# Fitting an antibody to a basic site on a sulfur carrier protein

A surface rich in arginine and lysine poses a problem of balance: a binder must accommodate its charges while replacing the hydrogen bonds that water supplies. The site studied here, on the molybdopterin synthase sulfur carrier subunit from Eubacteriales, spread such residues across helices and loops, alongside asparagines, a histidine and a few carboxylates. All structures and changes in binding came from computation, not experiment.

Target sequence: MSGGGCMVTVKIFGVARLRAGTGTFRCDENEVKNIDGLLNRIPNTTRKEAKDLVVLVNGNPAGRHRSLKDGDEVALLAPAGGG

Starting antibody Fv: VH: QVQLQQSGAELVKPGASVKLSCKASGYTDDYNEIYWVKQRPGQGLEWIGEIDLDDGDTNFNEKFKSKATLTVDKSSSTAYMQLSSLTSEDSAVYYCTRADDGGYWGQGTLVTVSA VL: DIQMTQSPASLSVSVGETVTITCRASENIYNSLAWYQQKQGKSPQLLVYAASNLADGVPSRFSGSGSGTQYSLKINSLQSEDFGSYYCQHRTNDSLTFGGGTKLEIK

Computed backbone of the complex, before any changes:
Amino acid sequence: MSGGGCMVTVKIFGVARLRAGTGTFRCDENEVKNIDGLLNRIPNTTRKEAKDLVVLVNGNPAGRHRSLKDGDEVALLAPAGGG
Amino acid sequence: QVQLQQSGAELVKPGASVKLSCKASGYTDDYNEIYWVKQRPGQGLEWIGEIDLDDGDTNFNEKFKSKATLTVDKSSSTAYMQLSSLTSEDSAVYYCTRADDGGYWGQGTLVTVSA
Amino acid sequence: DIQMTQSPASLSVSVGETVTITCRASENIYNSLAWYQQKQGKSPQLLVYAASNLADGVPSRFSGSGSGTQYSLKINSLQSEDFGSYYCQHRTNDSLTFGGGTKLEIK
């Protein structure tokens, strides 16, 4: 429907940011319908590494199947204390 | 387009095992999970479990954890579900699906457990 | 565990009527809800994802709405091909739950 206007902003913190080589990126909500799809787009990150991240959507904890909408902000954090 | 092709109908005896297959074609790397769903005649849909085609991770409905075993052959993009210790309650149509990337469902495999 | 309560279990309706099916979650599911249609003898097909987005090829007489714990599927001006069963669905990292289903029959 809308062309190129539906965007999700992703911020990456901690060691996950160092691995990815960037602290932020954006995804088109029309191509990435939930967190699980977003995890496949993290730079320089394997799927197994991505699935281990702690996810917040607009400041609230979220699982991999949480739906995304235009303007959502996603924070990806390395798990605390774990290796 | 993604398509999920399931193996053919099975007629099996109580106590046996059966292995069902679900071959994905037109696959993309954006969404990796295959979900298995049971439907008894005239009944609703019941989630059995899921498997990640890329890393092989599984997750199960507790009800099915001792009944179903999920495996994947990544090179052929084929997921498998083995059902063990079959009883008449296992007679159902079994679907595989990739709901996260547009709701693609296999055609279903009928399993009939009959003495 | 999140429970999904779908109602009604069945409806007898005529072509041209408007139908509303509801699904209630035991806690906030943040619009992570899908609706499926299953015609007799066929695989389920996705109608709505993320509570309100129509899947490709779904007629505009279908619409999804809701937020928090309350969600609805509406079918305006029912057509003969719309009879069948309807299911809501929600999933978490650890589980996937279908509603109990709604059987939509010709009156």
């Amino acid at each position: 429907m809308s062309g190129g206007g539906c965007m999700v902003t992703v911020k990456i913190f901690g060691v996950a940011r160092l691995r990815a080589g960037t602290g932020t990126f954006r995804c088109d909500e029309n191509e990435v319908k939930n967190i699980d799809g977003l995890l496949n787009r993290i730079p320089n990150t394997t799927r197994k590494e991505a699935k281990d991240l702690v996810v917040l959507v607009n400041g609230n904890p979220a699982g991999r199947h949480r739906s995304l909408k235009d303007g959502d902000e996603v924070a990806l954090l390395a798990p605390a204390g774990g290796g | 387009q993604v398509q999920l092709q399931q193996s053919g109908a099975e007629l099996v005896k109580p106590g046996a095992s059966v292995k069902l297959s679900c071959k994905a074609s037109g696959y993309t790397d954006d969404y990796n999970e295959i979900y298995w769903v049971k439907q008894r005649p005239g009944q609703g849909l019941e989630w059995i479990g899921e498997i990640d085609l890329d890393d092989g991770d599984t997750n199960f409905n507790e009800k099915f954890k001792s009944k179903a075993t999920l495996t994947v052959d990544k090179s052929s993009s084929t997921a498998y579900m083995q059902l063990s210790s079959l009883t008449s309650e296992d007679s159902a149509v079994y679907y595989c699906t990739r709901a996260d990337d547009g709701g693609y469902w296999g055609q279903g495999t009928l399993v009939t457990v009959s003495a | 565990d999140i429970q999904m309560t779908q109602s009604p279990a069945s409806l007898s309706v005529s072509v041209g009527e408007t139908v509303t099916i509801t699904c209630r979650a035991s806690e906030n599911i943040y619009n992570s809800l899908a609706w499926y249609q299953q015609k007799q003898g066929k695989s389920p097909q996705l109608l709505v994802y993320a509570a309100s987005n129509l899947a490709d090829g779904v007629p505009s007489r279908f619409s999804g709405s809701g937020s928090g714990t309350q969600y609805s599927l509406k079918i305006n001006s029912l057509q003969s091909e719309d009879f069948g069963s309807y299911y809501c669905q929600h999933r978490t990292n650890d589980s996937l739950t279908f509603g109990g289903g709604t059987k939509l029959e010709i009156k």

Numbering is sequential along each chain. Antibody residues are marked heavy or light, and unmarked residues belong to the target. Each round was compared with the template, the best design up to that point.

## Round 1. Light N31D and T92G

Light Asn31 in CDR-L1 grazed Ser67, and light Thr92 in CDR-L3 grazed His65. Our model suggested that the pair greatly enhanced recognition, and it became the template. Light Asp31 only brushed Arg66, but light Gly92 made a backbone-to-backbone hydrogen bond with His65, and heavy Glu50 engaged Arg64 and His65. Glycine may have let the main chains approach, although neither substitution was tested alone.

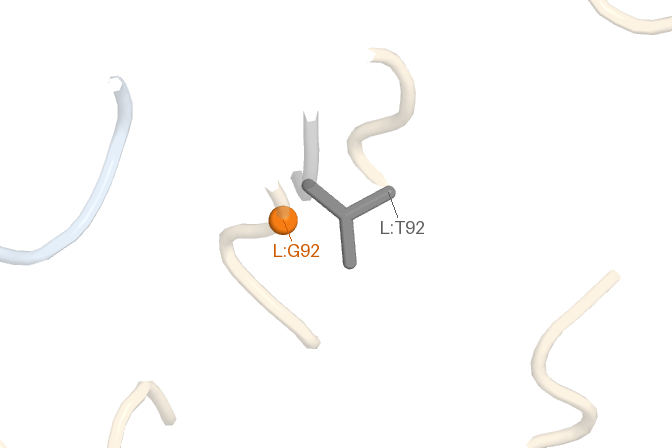
Light T92G, with the old side chain gray and the new orange; target residues, blue in the close-ups, are too distant to appear here. The close-ups each come from a single predicted structure, whose polar contacts are dashed; the text goes by what most predictions agree on, which may be fewer bonds.

## Round 2. Heavy E33Y and light N53S

Heavy Glu33 in CDR-H1 formed salt bridges with Arg47, Lys51 and Arg64 but lay near the like-charged Asp36; light Asn53 in CDR-L2 rested against Lys69. The variant's predicted affinity decreased, and the template stood. Heavy Tyr33 contacted Asp36, Lys51 and Arg64, while light Ser53 scarcely reached Lys69. Weaker packing there, or the loss of light-chain bonds to the His65 backbone, may have been responsible.

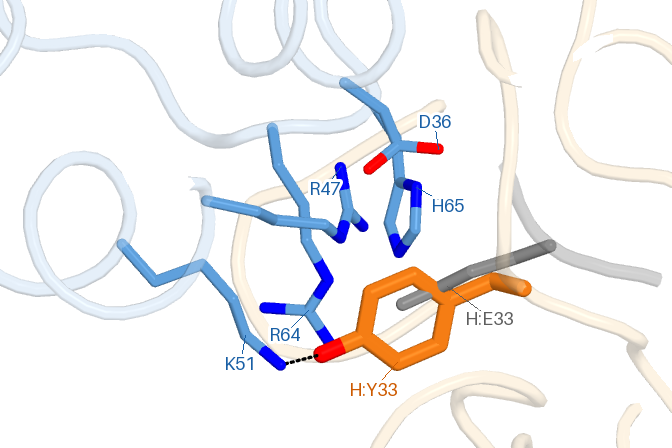
Heavy E33Y beside Asp36, Arg47, Lys51, Arg64 and His65.

## Round 3. Heavy D30V, heavy D54E and light L96K

Heavy Asp30 touched Asn40 and paired with Arg41, heavy Asp54 in CDR-H2 had no stable partner, and light Leu96 lay against His65. These substitutions were expected to weaken binding sharply and were dropped. No reliable pose emerged, leaving the cause unclear.

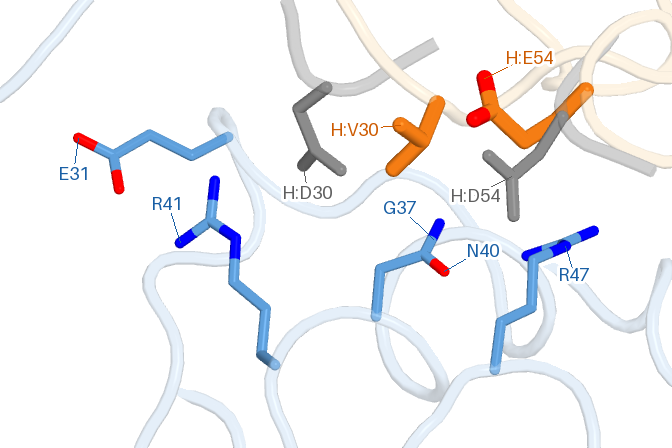
Heavy D30V and D54E near Glu31, Asn40, Arg41 and Arg47.

## Round 4. Heavy D100S and light N93S

Heavy Asp100 in CDR-H3 skimmed Lys33 and Asn34, while light Asn93 touched Gly63 and hydrogen-bonded with Arg64. The model suggested that the serines hindered recognition, so neither was kept. Heavy Ser100 gained a backbone bond to Asn34, but light Ser93 retained only Gly63, and the bond between light Gly92 and His65 vanished. Serine was perhaps too short to secure CDR-L3.

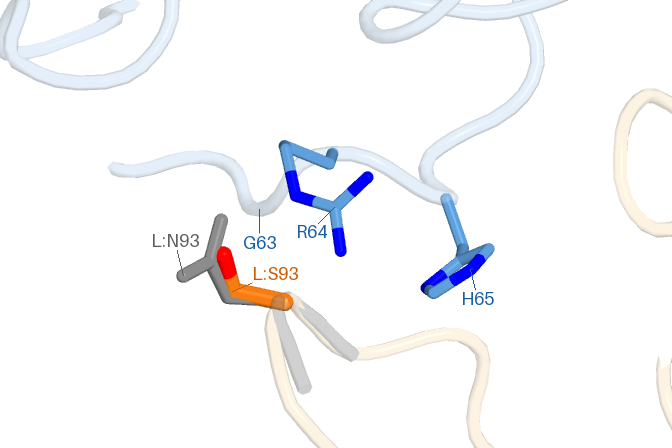
Light N93S beside Gly63, Arg64 and His65.

## Round 5. Heavy Y31L and light S32K

Heavy Tyr31 brushed Asn40, and light Ser32 sat against Arg66. Predicted affinity fell steeply, and the template remained. The antibody adopted a different pose, with heavy Leu31 disengaged and light Lys32 bonding to the backbone of Ile42 and Thr45. A long cation beside Arg66 plausibly disfavored the original arrangement.

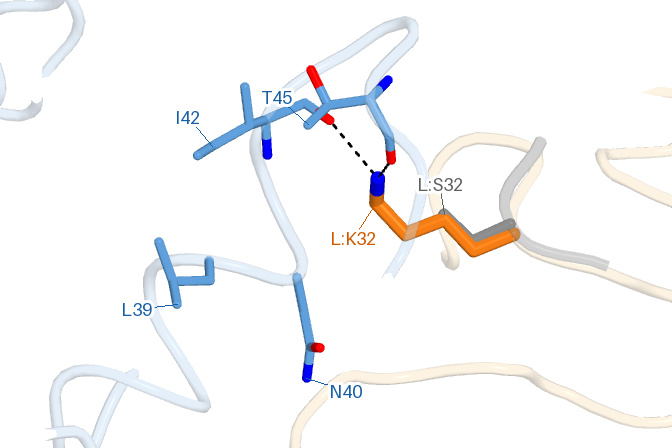
Light S32K near Leu39, Asn40, Ile42 and Thr45, with the old binder laid onto the new pose.

## Round 6. Heavy A99Y and light N93T

Heavy Ala99 bonded to Asn34 through its backbone, and light Asn93 held Gly63 and Arg64. The expected result was much weaker binding, and the pair was discarded. Heavy Tyr99 reached the backbone from Arg64 to Arg66, but light Thr93 lost Arg64, and light Arg91 and Gly92 lost their bonds to the His65 backbone. The ring may have competed with CDR-L3, or threonine may have loosened that loop.

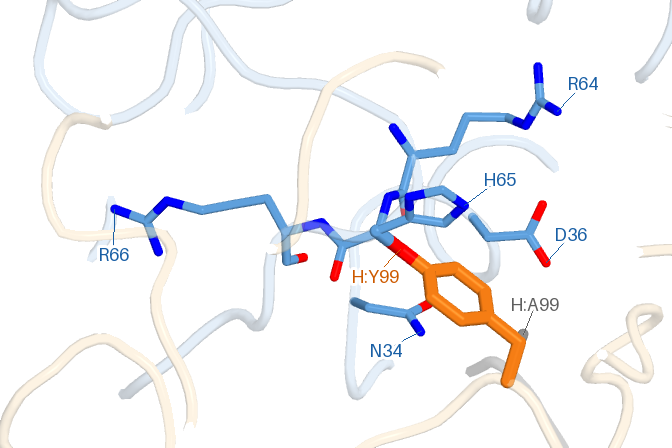
Heavy A99Y among Asn34, Asp36, Arg64, His65 and Arg66.

## Round 7. Heavy D30N and Y31W

Heavy Asp30 touched Asn40 and formed a salt bridge with Arg41; heavy Tyr31 had only a glancing contact with Asn40. Our model indicated that the pair enhanced recognition, making it the new template. Heavy Asn30 hydrogen-bonded to Arg41 and settled against Glu31 and Val32, and heavy Asp29 regained a backbone bond to Asn40. A neutral amide may have suited this mixture of charges. Heavy Trp31 stayed peripheral, its contribution unresolved.

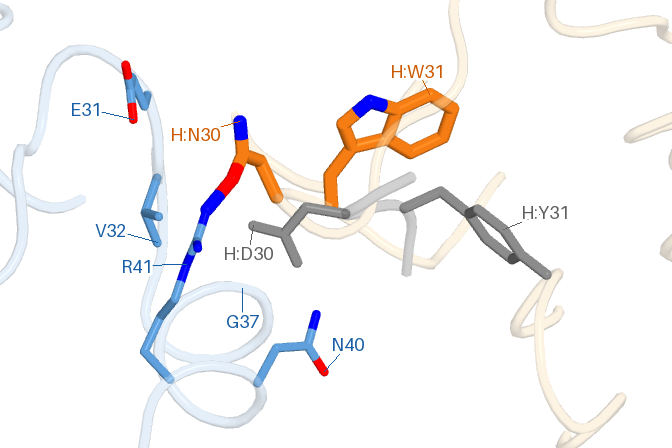
Heavy D30N and Y31W near Glu31, Val32, Asn40 and Arg41.

## Round 8. Heavy D100S and D101M

Both heavy-chain aspartates lay against Lys33, with heavy Asp100 also touching Asn34. Computed affinity decreased greatly, and the template was retained. Heavy Ser100 made only faint contact, heavy Met101 had no lasting partner, and heavy Asn30 left Glu31 and Arg41. Removing negative charge beside a lysine was a plausible cost.

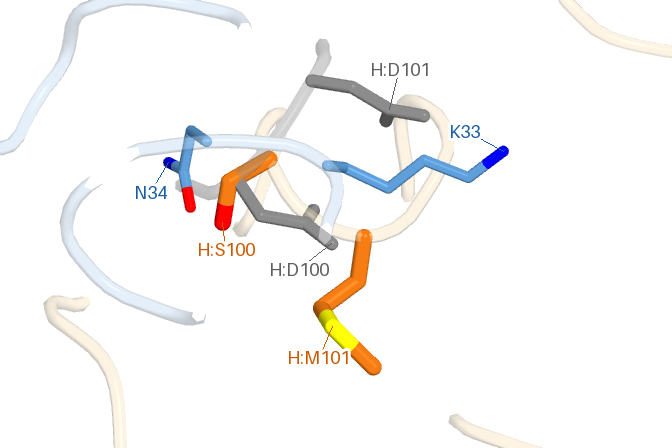
Heavy D100S and D101M beside Lys33 and Asn34.

## Round 9. Heavy E33Y, light Y30W and light D94R

Heavy Glu33, still close to Asp36, paired with Arg64, as did light Asp94; light Tyr30 covered Asn60 and Pro61. The combination was predicted to strengthen binding and became the template. Heavy Tyr33 packed among Asp36, Lys51, Arg64 and His65, hydrogen-bonding to Lys51 and Arg64, and heavy Asn32 gained a bond to Asp36. Light Trp30 kept the same partners, while light Arg94 brought like charge near Arg64. Relief of repulsion at Asp36 may have helped, but E33Y had also featured in round 2, so its value could depend on its companions.

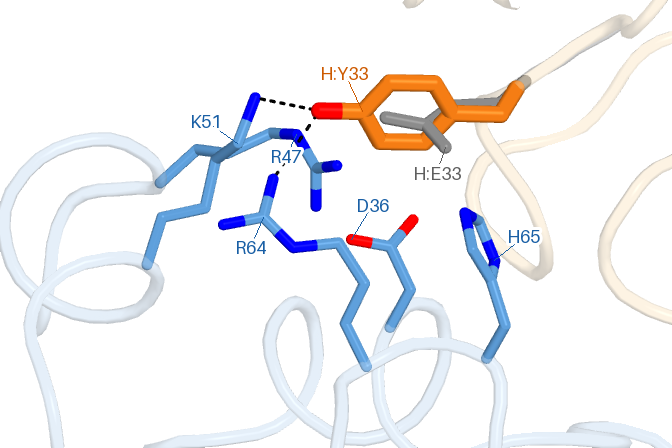
Heavy E33Y among Asp36, Arg47, Lys51, Arg64 and His65.

## Round 10. Heavy N32D and light R91K

Heavy Asn32 hydrogen-bonded to Asp36 and Asn40 and touched Arg47; light Arg91 lay against His65 and bonded to its backbone. The model suggested severely hindered recognition, and both substitutions were rejected. Heavy Asp32 lost those bonds and placed a carboxylate near Asp36, while light Lys91 kept only the packing. Both repulsion and missing hydrogen bonds probably contributed.

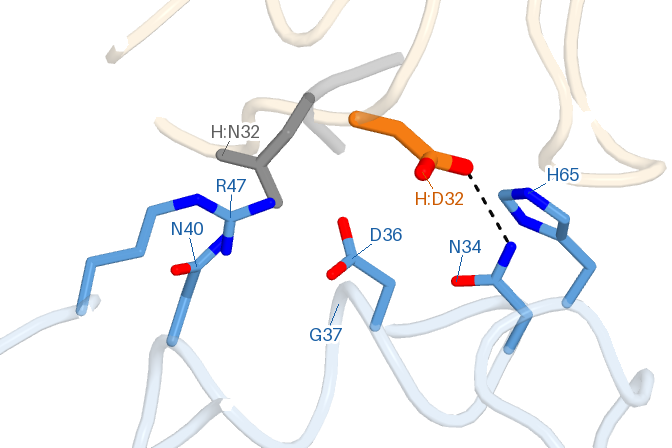
Heavy N32D near Asp36, Asn40 and Arg47.

## Round 11. Heavy D52E and light G92E

Heavy Asp52 paired with Arg47 and Lys51, and light Gly92 bonded to the His65 backbone. The variant's modelled affinity dropped sharply, leaving the template in place. Heavy Glu52 preserved its salt bridges, and light Glu92 formed one with Arg66, but the backbone bond disappeared. Close main-chain approach apparently mattered more than added charge pairing.

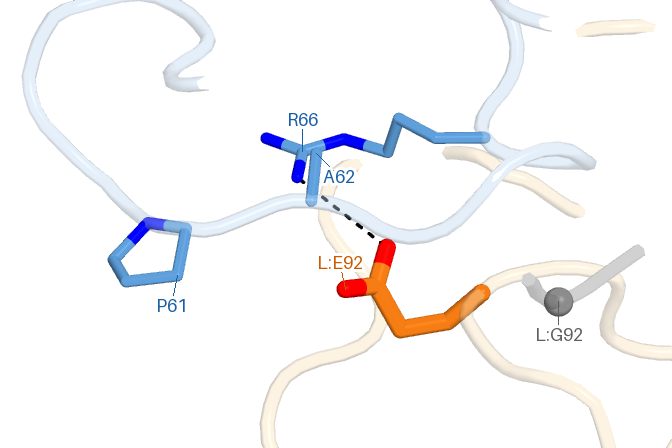
Light G92E near Pro61, Ala62 and Arg66, with the old binder laid onto the new pose.

## Round 12. Heavy D100L and light N93T

Heavy Asp100 touched Lys33, while light Asn93 contacted Gly63 and bonded to both the backbone and side chain of Arg64. Binding was expected to weaken greatly, and the pair was set aside. Heavy Leu100 found no consistent partner, and light Thr93 merely skimmed the loop from Gly63 to His65. Branched threonine again seemed unable to reproduce the amide's bonds.

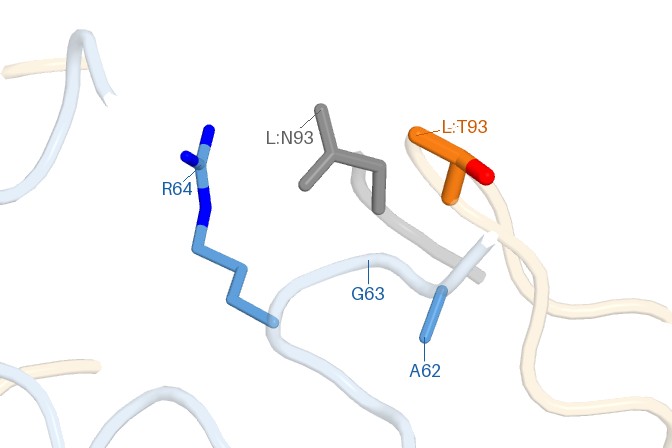
Light N93T beside Ala62, Gly63 and Arg64.

## Round 13. Heavy N32T and D100E

Heavy Asn32 linked Asp36, Asn40 and Arg47, and heavy Asp100 rested on Lys33. Our model suggested that these substitutions hindered recognition, so the template stayed. Heavy Thr32 kept Asp36 and Arg47 but lost Asn40, while heavy Glu100 bonded to Lys33 and Asn34. Those gains may not have offset the lost Asn40 bond and the broken salt bridge between heavy Asp29 and Arg41.

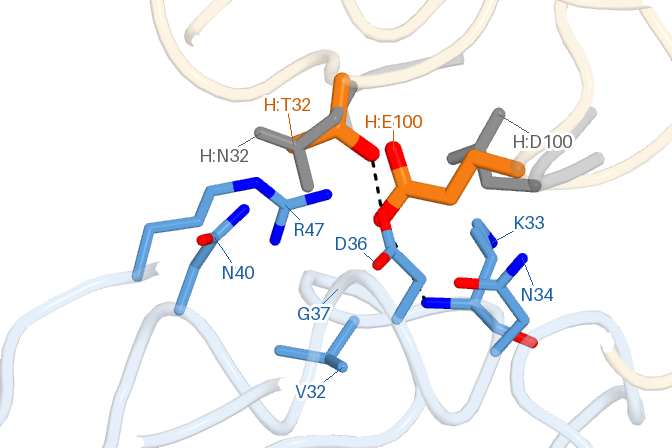
Heavy N32T and D100E near Lys33, Asn34, Asp36, Asn40 and Arg47.

## Round 14. Heavy D101Y and light G92N

Heavy Asp101 grazed Lys33, and light Gly92 held the His65 backbone. Predicted affinity decreased greatly, and neither substitution advanced. With no dependable pose, contacts offered no explanation, although the result was consistent with a preference for glycine at light position 92.

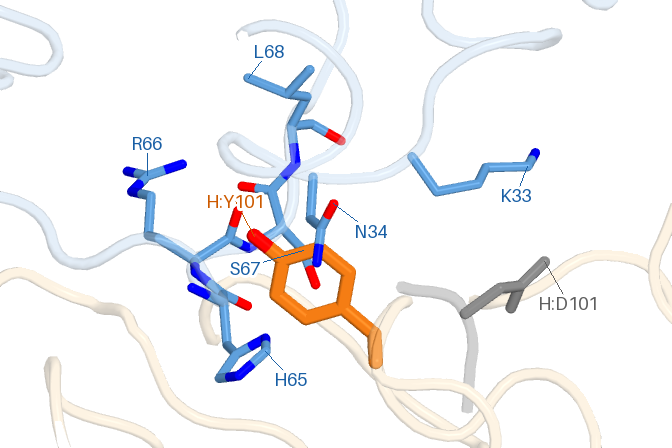
Heavy D101Y near Lys33, Asn34 and His65 to Leu68, with the variant laid onto the earlier pose.

## Round 15. Light W30L and R91H

Light Trp30 covered Asn60 and Pro61, and light Arg91 gripped His65. The expectation was far weaker binding, and the template was unchanged. The complex could not be placed reliably, so any penalty for losing the broad ring or arginine's reach remained conjecture.

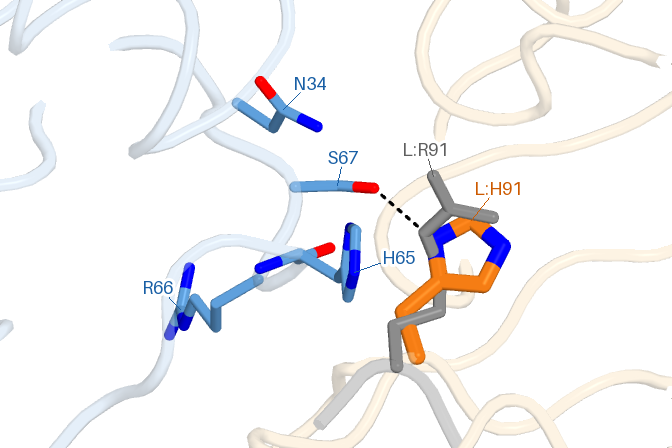
Light R91H near Asn34, His65, Arg66 and Ser67.

## Round 16. Heavy N32Y and light R91S

Heavy Asn32 bonded to Asp36 and Asn40, and light Arg91 to the His65 backbone. The model indicated strongly impaired recognition, and the pair was not carried forward. Heavy Tyr32 lay against Asn40 and Arg47, and light Ser91 against His65, neither forming hydrogen bonds. Packing alone seemed a poor replacement.

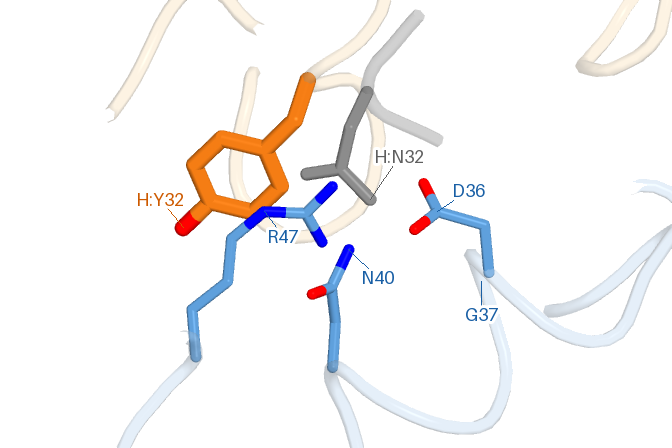
Heavy N32Y beside Asp36, Gly37, Asn40 and Arg47.

## Round 17. Heavy D100W, light A50S and light L96H

Heavy Asp100 touched Lys33, light Ala50 brushed Arg66, Ser67 and Lys69, and light Leu96 lay against His65. Computed affinity fell greatly, and the template stood. The pose shifted: heavy Trp100 rested on Asn34, light Ser50 and His96 made only marginal contacts, and CDR-H1 lost its hold on Arg41. The bulky indole may have displaced the antibody, though its effect was not isolated.

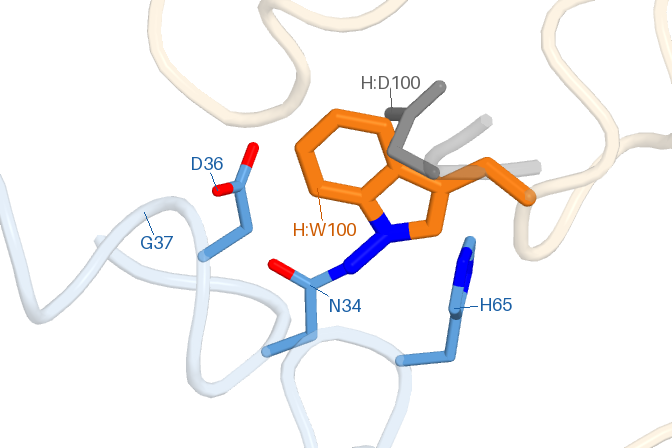
Heavy D100W near Asn34, Asp36, Gly37 and His65, with the old binder laid onto the new pose.

## The final design and the preferences of the site

The best design was that of round 9, with a confidently modelled interface and far stronger predicted binding than the start. It carried heavy D30N, Y31W and E33Y, and light Y30W, N31D, T92G and D94R.

Final antibody Fv: VH: QVQLQQSGAELVKPGASVKLSCKASGYTDNWNYIYWVKQRPGQGLEWIGEIDLDDGDTNFNEKFKSKATLTVDKSSSTAYMQLSSLTSEDSAVYYCTRADDGGYWGQGTLVTVSA VL: DIQMTQSPASLSVSVGETVTITCRASENIWDSLAWYQQKQGKSPQLLVYAASNLADGVPSRFSGSGSGTQYSLKINSLQSEDFGSYYCQHRGNRSLTFGGGTKLEIK

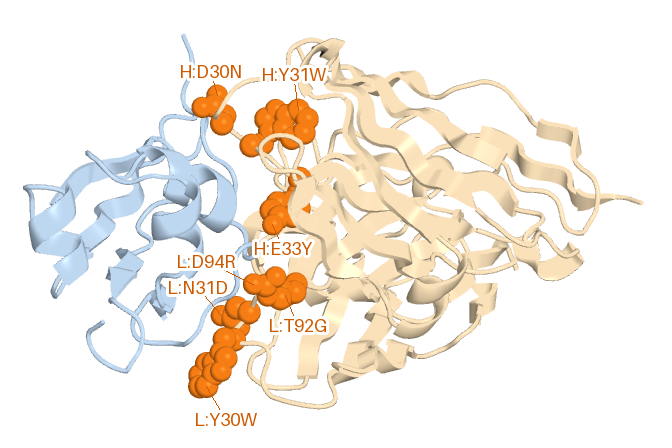
The final complex, with the target pale blue, the binder pale orange and substituted side chains as orange spheres.

Because substitutions always came in groups, individual preferences remained inferences. The predictions favored a close CDR-L3 fit along Gly63 to His65, using a long hydrogen-bond donor at light Arg91, no side chain at light Gly92 and an amide at light Asn93, with nonpolar light Leu96 alongside. Carboxylates at heavy positions 29, 52, 55 and 57 met Arg41, Arg47, Lys51 and Arg64, and heavy Glu50 bonded to His65. Near Asp36 and Glu31, the favored design used neutral polar residues: heavy Asn30, Asn32 and, in this setting, Tyr33. An aromatic ring at light position 30 covered Asn60 and Pro61.

The predictions argued against adding a carboxylate beside Asp36, placing lysine beside Arg66, or replacing the CDR-H3 aspartates near Lys33 or adding bulk to that loop. Above all, they disfavored trading the backbone hydrogen bonds at Arg64 and His65 for extra packing or another salt bridge.